Scientist: How does a nanobody grip a surface where exposed hydrophobic side chains on a helix lie beside charged and polar strands and loops? The target is a bacterial polymerase beta nucleotidyltransferase domain-containing protein.

Its sequence is: MIMSASNPYLEYWQKRQKEQQEYNQKLAQEARKKLPPVIDYLKENFPITKIILFGSLVKGKFQETSDIDLAVAGIPPERFFQALGKVNLISDHQIDLKPIEDLEPHFLKRVLQTGECLYASDECQ

The starting nanobody is: QLQLVESGGGLVQAGGSMRLSCAASRNIANFLVGWHRQAPGKQRELVAKILLGRTNYADSVKGRFTISRDNTKNTVYLQMNSLKVEDTAVYYCAAFDMRTDEIYWGQGTQVTVSS

A model of the two together, with the target as the first chain:
Amino acid sequence: MIMSASNPYLEYWQKRQKEQQEYNQKLAQEARKKLPPVIDYLKENFPITKIILFGSLVKGKFQETSDIDLAVAGIPPERFFQALGKVNLISDHQIDLKPIEDLEPHFLKRVLQTGECLYASDECQ
Amino acid sequence: QLQLVESGGGLVQAGGSMRLSCAASRNIANFLVGWHRQAPGKQRELVAKILLGRTNYADSVKGRFTISRDNTKNTVYLQMNSLKVEDTAVYYCAAFDMRTDEIYWGQGTQVTVSS
């Protein structure tokens, strides 16, 4: 049986990782608090049928440099670039909008299975 | 008043590369800039965008296309590698002025990918 000795360097490293994880969790909480104004803008200005949060914010991997990833149905294609610009004025974090209508089928399936529904015109499940 | 002029389009063989340029008539460093394309019979779609150094791509071009900006030349580029026949489209540059909510479009440049 091999017993490992206490390693002060390993303990220091582990403490730094925990501190970084706690900081990232606070960033995610703050990012989520700022989503309602973005959601309200989209719903008020476009015939939105669905908004799904996906990516690092849902996976618990959100970091300071992360984008907020939203899959959205109902933005007319000709107004999509305007919508992208406006939501990035509202949010402190960069927002990546993906039109659900344009997603590859395999990717869409993953977004629907692992994402968090923030709004649906008929019902979020 | 902002004018955008695309250039660099043309005929290219599948698997080839091409770089598009979007020259702006004035400084667009703080604009959201996007490359869009419209294939025959299809809706115009955003393929790449850049805002304050952050870039994003449509799934269909991820890993093959790169958007970049040279603010000293007021120019945004789209580097297209590993081109496919389905990349054939008219490519448009658009810039959104986030202060005034105005969108400016270029006239487009044709990209044709032959097999």

Colleague: It has to cover nonpolar surface without stranding polar groups away from water. All structures and binding effects here are computed, not measured. Numbering is sequential along each chain, not by an antibody scheme.

Scientist: With the start as the baseline, what about Leu51Asp? In CDR2, Leu51 rests on target Asn88, and its backbone hydrogen-bonds to target Gln94.

Colleague: Predicted binding is far weaker, with no reliable placement of the nanobody. A partly buried carboxylate may be costly here.

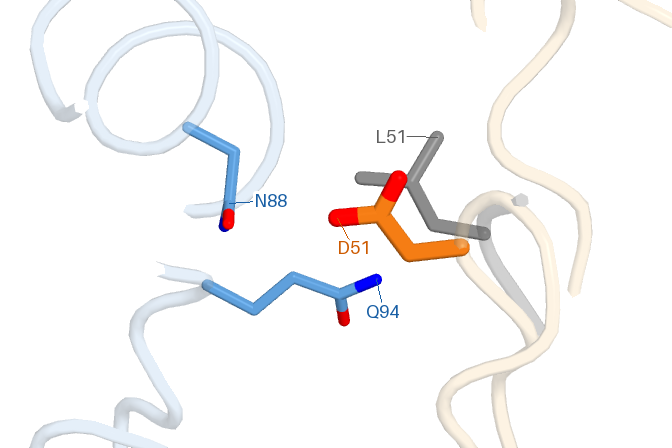
Leu51Asp on the baseline pose near target Asn88 and Gln94, with the old side chain gray, the new orange and target residues blue. Here and below, any dashes link polar atoms that lie close in one sampled model; the text goes by what most predictions agree on, which may be fewer bonds.

Scientist: And Asp101Trp + Ile103Ser in CDR3? Asp101 forms a salt bridge with target Lys86, while Ile103 touches target Gln82.

Colleague: The pair comes out far behind in the prediction, and its pose is uncertain. Tryptophan's bulk or the loss of isoleucine's packing could be responsible.

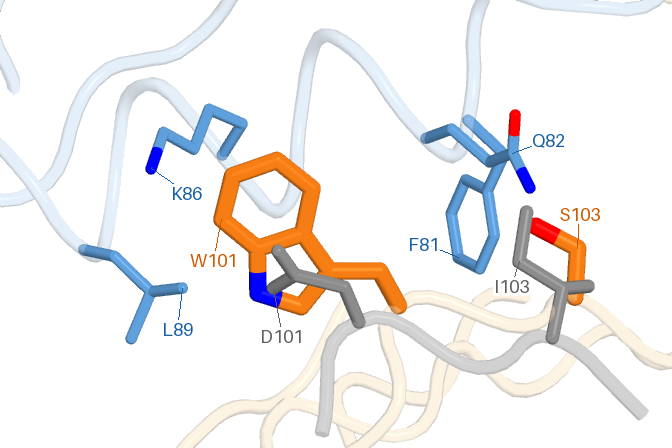
Asp101Trp + Ile103Ser with target Phe81, Gln82, Lys86 and Leu89.

Scientist: Leu52Gln + Ile103Phe changes that same neighbor of target Gln82, plus a CDR2 leucine with no consistent contact. What happens?

Colleague: Computed binding drops steeply. No dependable complex emerges, so crowding by the ring or an altered CDR2 shape are only guesses.

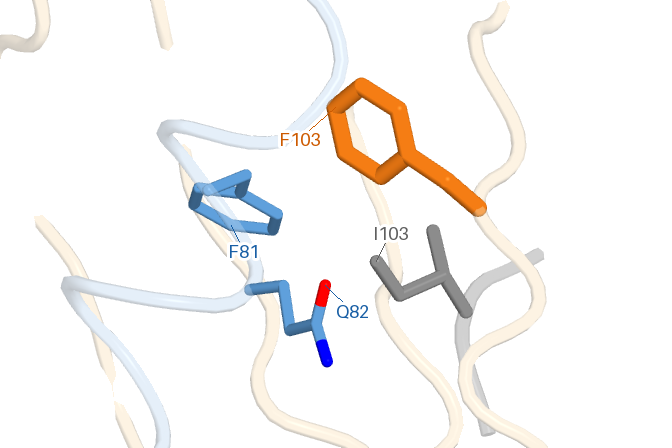
Ile103Phe beside target Phe81 and Gln82.

Scientist: What of Gly34Ala + Leu51Thr? Gly34 in CDR1 just grazes target Phe81, and Leu51 lies against target Asn88.

Colleague: Predicted binding is much weaker, leaving the geometry unsettled. Alanine may intrude on the target ring, or threonine may cover less surface than leucine.

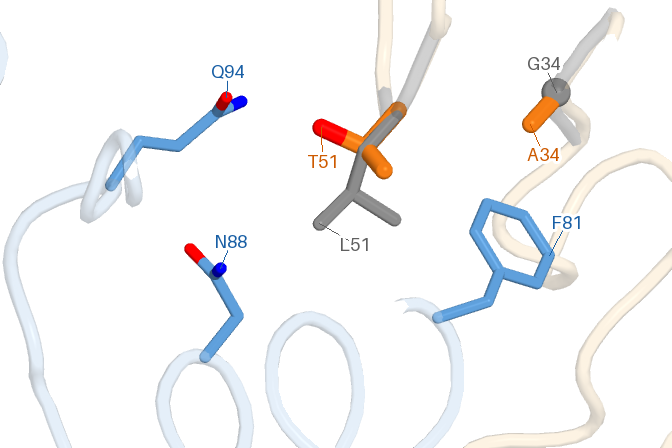
Gly34Ala + Leu51Thr on the baseline pose, with target Phe81, Asn88 and Gln94.

Scientist: Consider Leu32Met + Arg54Leu. Leu32 in CDR1 contacts target Phe81 and Leu84. Arg54 in CDR2 pairs with target Asp67, touches target Gln94 and hydrogen-bonds to the target backbone at Thr65 and Ser66.

Colleague: This falls far behind in the prediction, without a trustworthy pose. Leucine cannot supply arginine's charge or hydrogen bonds, a plausible cause, though methionine may contribute.

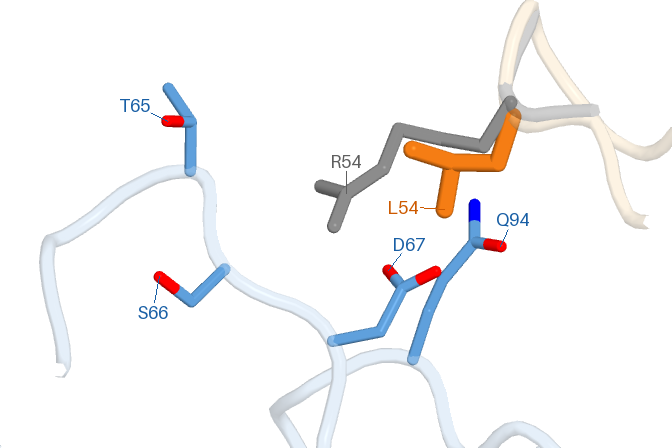
Arg54Leu on the baseline pose, with target Thr65, Ser66, Asp67 and Gln94.

Scientist: What about Lys49Tyr? This CDR2 lysine lies on target Leu84 and hydrogen-bonds to target Gln94.

Colleague: Predicted binding is far stronger, and this becomes the baseline. Tyr49 meets both target Phe81 and Leu84, a hydrophobic patch that probably suits a ring better than a charge. Elsewhere, binder Arg54 gains a hydrogen bond to target Gln94, while binder Asn56 loses one to target Asp96.

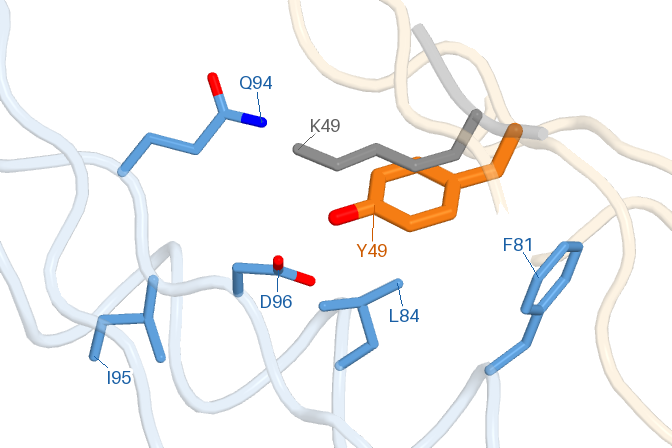
Lys49Tyr among target Phe81, Leu84, Gln94, Ile95 and Asp96.

Scientist: And Gly34Phe + Ile103Val? Both old residues now brush target Phe81, and Ile103 also skims target Glu78.

Colleague: Computed binding goes down sharply, with no convincing placement. There may be no room for a ring at binder position 34, but this trial cannot separate the substitutions.

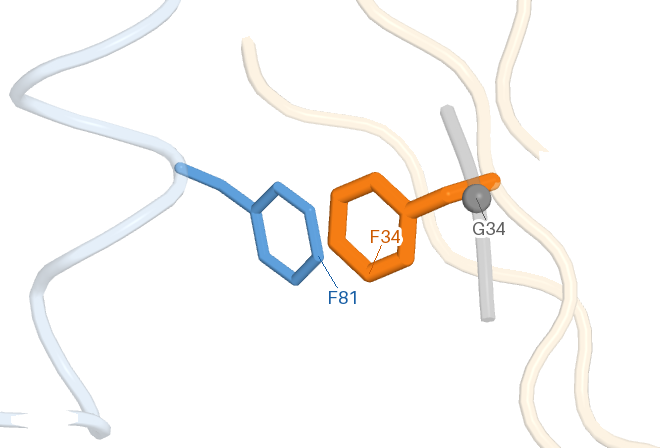
Gly34Phe next to target Phe81.

Scientist: Tyr49Phe removes just the hydroxyl from the ring lying on target Phe81 and Leu84. Does that matter?

Colleague: Predicted binding is weaker, so tyrosine stays. Phe49 keeps target Leu84 but loses target Phe81, and binder Arg54 loses its hydrogen bond to target Gln94. The hydroxyl may help position the ring at the patch's polar edge.

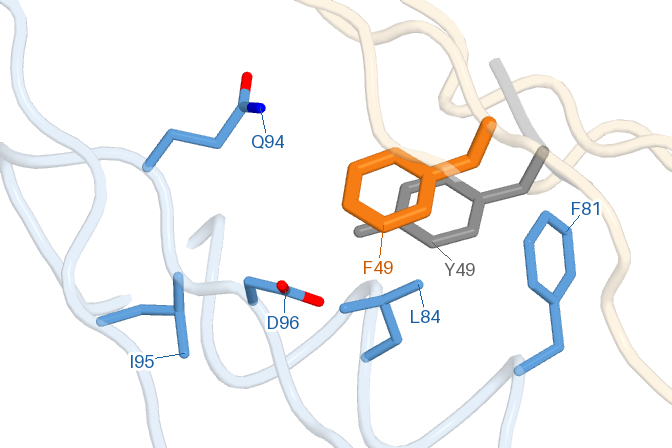
Tyr49Phe among target Phe81, Leu84, Gln94, Ile95 and Asp96.

Scientist: How about Tyr49Ile + Asn56Tyr? That replaces the same ring and a CDR2 asparagine lightly touching target Asp67, Gln94 and Asp96.

Colleague: It comes out far behind in the prediction, and its contacts cannot be trusted. Isoleucine may lack the necessary reach, or the new tyrosine may crowd those polar residues.

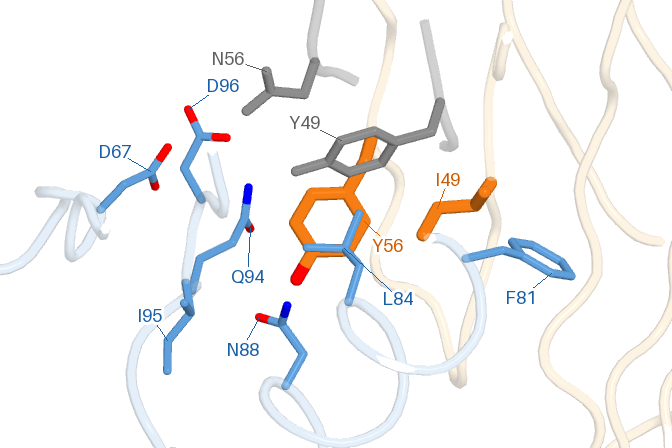
Tyr49Ile + Asn56Tyr with target Asp67, Phe81, Leu84, Gln94 and Asp96.

Scientist: What does Met98Gly do? This CDR3 methionine covers target Gly85 and Leu89.

Colleague: Computed binding goes down. Gly98 makes a backbone hydrogen bond to target Lys86, which apparently fails to repay the lost packing. Binder Leu46 also loses target Phe80, and binder Tyr49 loses target Phe81.

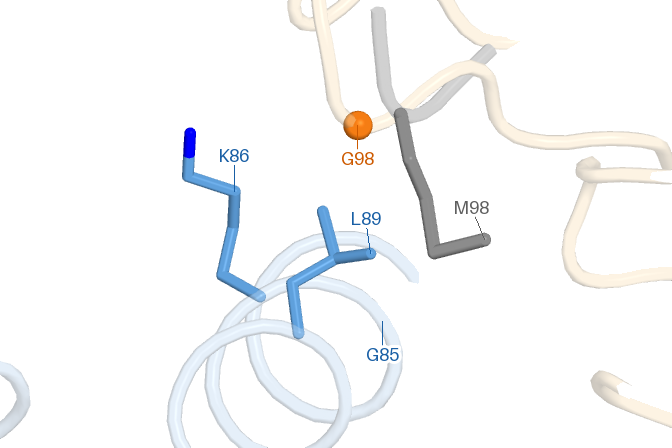
Met98Gly near target Gly85, Lys86 and Leu89.

Scientist: And Gly53Glu + Met98Ala? The same methionine leaves target Gly85 and Leu89, while Gly53 in CDR2 has no regular partner.

Colleague: The pair comes out ahead in the prediction and becomes the baseline. Ala98 touches target Gly85, Lys86 and Leu89, with a backbone hydrogen bond to that lysine, and binder Arg99 reaches target Leu89. A methyl may preserve packing that glycine cannot. Glu53 makes no lasting contact, so any contribution from it is unexplained.

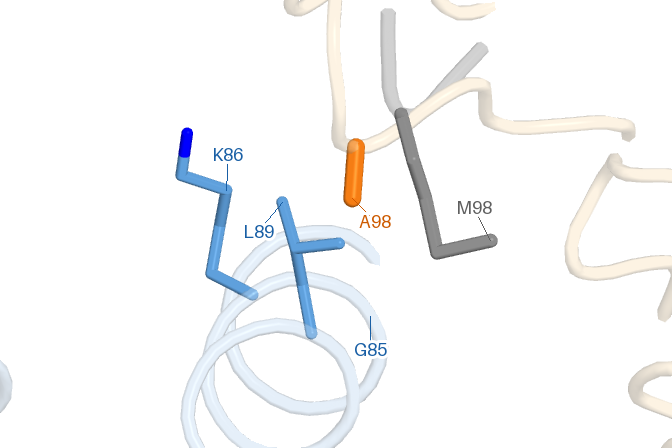
Met98Ala near target Gly85, Lys86 and Leu89.

Scientist: What about Ala98Met + Asp101Val? It replaces that alanine against the target helix and the aspartate paired with target Lys86.

Colleague: Computed binding goes up, giving a new baseline that retains Tyr49 and Glu53. Met98 reaches target Asn88 and Leu89, Val101 leans on target Lys86, and binder Leu46 regains target Phe80. Nonpolar contact may outweigh an exposed salt bridge, though neither substitution can be credited alone.

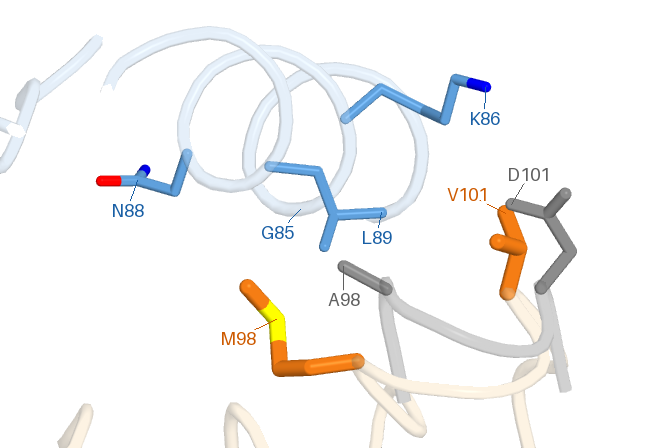
Ala98Met + Asp101Val, with the old binder laid onto the new pose beside target Gly85, Lys86, Asn88 and Leu89.

Scientist: Take Gly34His + Leu51Phe. Gly34 still grazes target Phe81, and Leu51 sits against target Asn88.

Colleague: Predicted binding is much weaker, and no clear docking arrangement appears. Both substitutions add bulk, so either might obstruct a close approach.

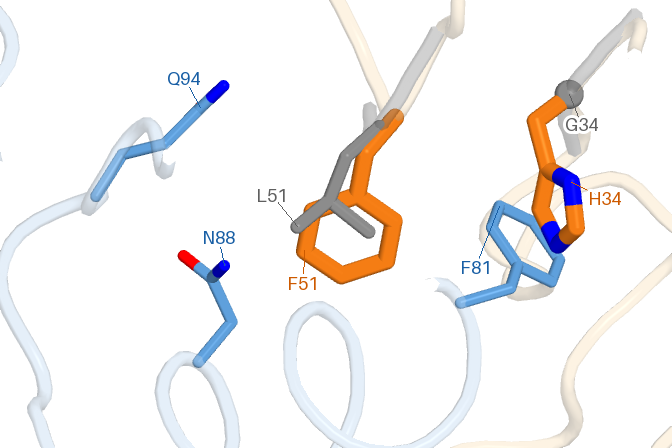
Gly34His + Leu51Phe on the baseline pose, with target Phe81, Asn88 and Gln94.

Scientist: And Ala94Ser + Phe96His in CDR3? Ala94 touches target Phe81, while Phe96 spans target Gln82, Gly85, Lys86 and Leu89.

Colleague: Computed binding falls a long way, with the pose in doubt. Both replacements are more polar, which probably makes them harder to bury against the helix.

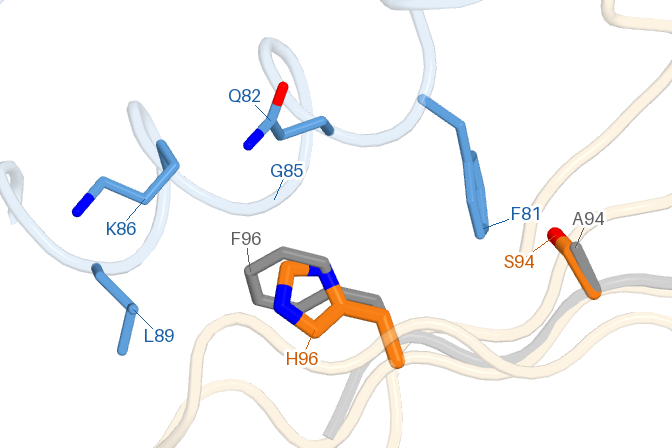
Ala94Ser + Phe96His on the baseline pose, with target Phe81, Gln82, Gly85, Lys86 and Leu89.

Scientist: Asn56Ser + Phe96Pro replaces that same phenylalanine, plus an asparagine now hydrogen-bonded to target Asp67 and touching target Asp96. How does it fare?

Colleague: It lands far behind in the prediction. Ser56 hydrogen-bonds to target Asp96 and Lys98, but Pro96 contacts only target Phe81. Losing the ring's broad coverage seems the likelier cause, and proline may also distort CDR3.

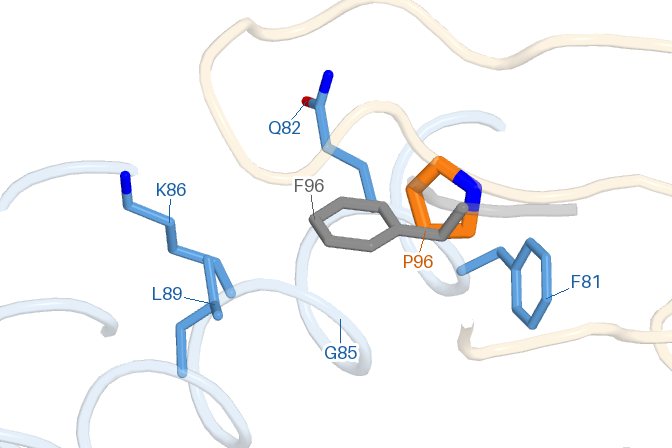
Phe96Pro with target Phe81, Gln82, Gly85, Lys86 and Leu89.

Scientist: What about Arg54Lys? The arginine lies along target Thr65 and Gln94 and forms a salt bridge with target Asp67.

Colleague: Predicted binding is about unchanged, and the baseline keeps arginine. Lys54 preserves the salt bridge, touches target Gln94 and hydrogen-bonds to the backbone of target Thr65. A long, positive side chain seems to be what counts.

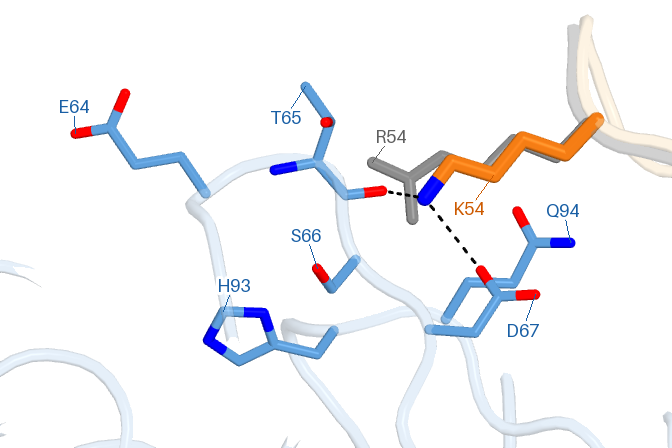
Arg54Lys near target Thr65, Ser66, Asp67 and Gln94.

Scientist: And Leu32Phe + Val101Ile? Leu32 meets target Phe81 and Leu84, and Val101 rests on target Lys86.

Colleague: Computed binding goes down sharply. Phe32 keeps both partners and adds target Gly85, while Ile101 only skims target Lys86 and Leu89. Binder Asp59 loses target Leu103 and Glu104, suggesting that the extra bulk shifts the nanobody.

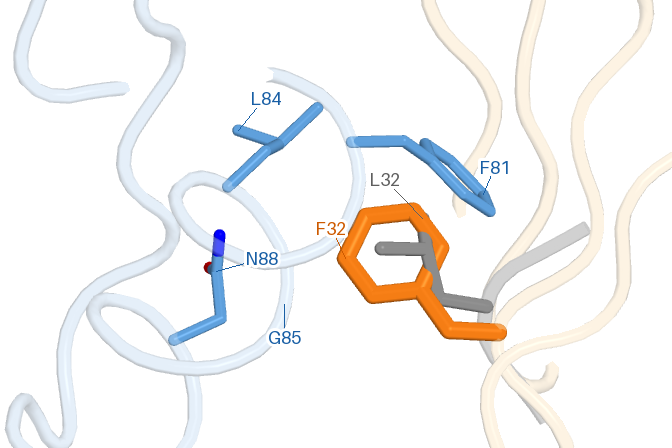
Leu32Phe with target Phe81, Leu84, Gly85 and Asn88.

Scientist: How about Leu51Ile + Ala94Leu? The old residues contact target Asn88 and Phe81, respectively.

Colleague: Predicted binding is far weaker. Both contacts persist and Ile51 adds target Gln94, but binder His36 loses target Phe81, and binder Asn56 loses its hydrogen bond to target Asp67. The larger Leu94 may displace its neighbors, although isoleucine's branching could also matter.

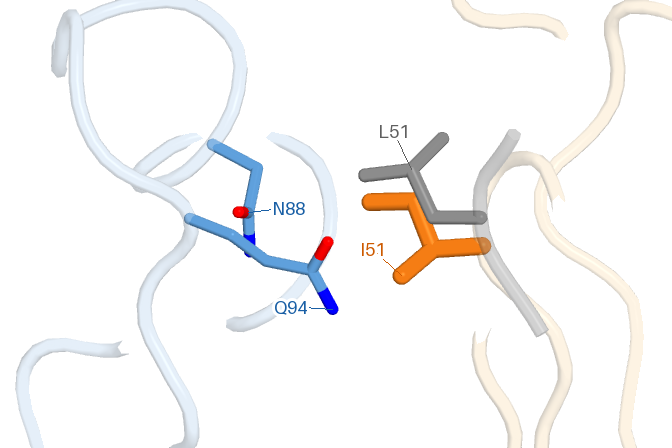
Leu51Ile beside target Asn88 and Gln94.

Scientist: Which design ranks highest overall?

Colleague: The one carrying Lys49Tyr + Gly53Glu + Asp101Val, with Met98 restored. Its predicted binding is far stronger than the start's, and its interface is confidently modelled. Here Tyr49 rests on target Leu84 and hydrogen-bonds to target Asp96.

Its sequence is: QLQLVESGGGLVQAGGSMRLSCAASRNIANFLVGWHRQAPGKQRELVAYILLERTNYADSVKGRFTISRDNTKNTVYLQMNSLKVEDTAVYYCAAFDMRTVEIYWGQGTQVTVSS

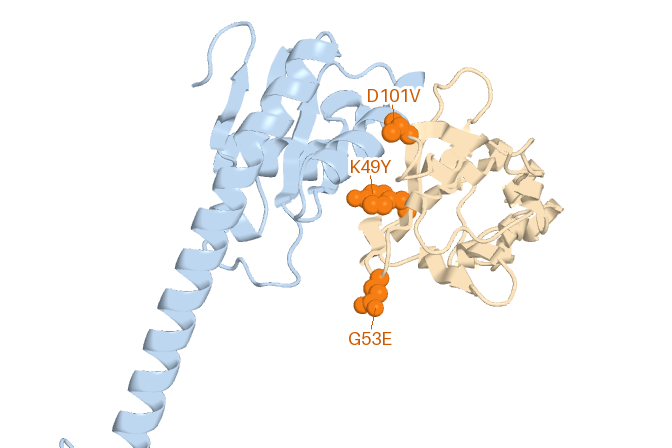
The whole final complex, with the target pale blue, the binder pale orange and side chains that differ from the start as orange spheres.

Scientist: So what does this target want from a binder?

Colleague: The predictions favor closely fitted, mostly nonpolar cover for its helix. Binder Leu32, His36, Leu46, Ala94 and Ile103 surround target Phe81, while binder Leu51, Phe96, Met98 and Val101 cover the stretch toward target Leu89. At the polar edge, they favor tyrosine at binder position 49 and arginine or lysine at 54, facing target Asp67.

They disfavor aspartate at binder position 51 and glycine at 98. Less certainly, because those substitutions come in pairs, they argue against enlarging binder Leu32, Gly34 or Ala94, replacing Phe96, or making the helix-facing side chains more polar.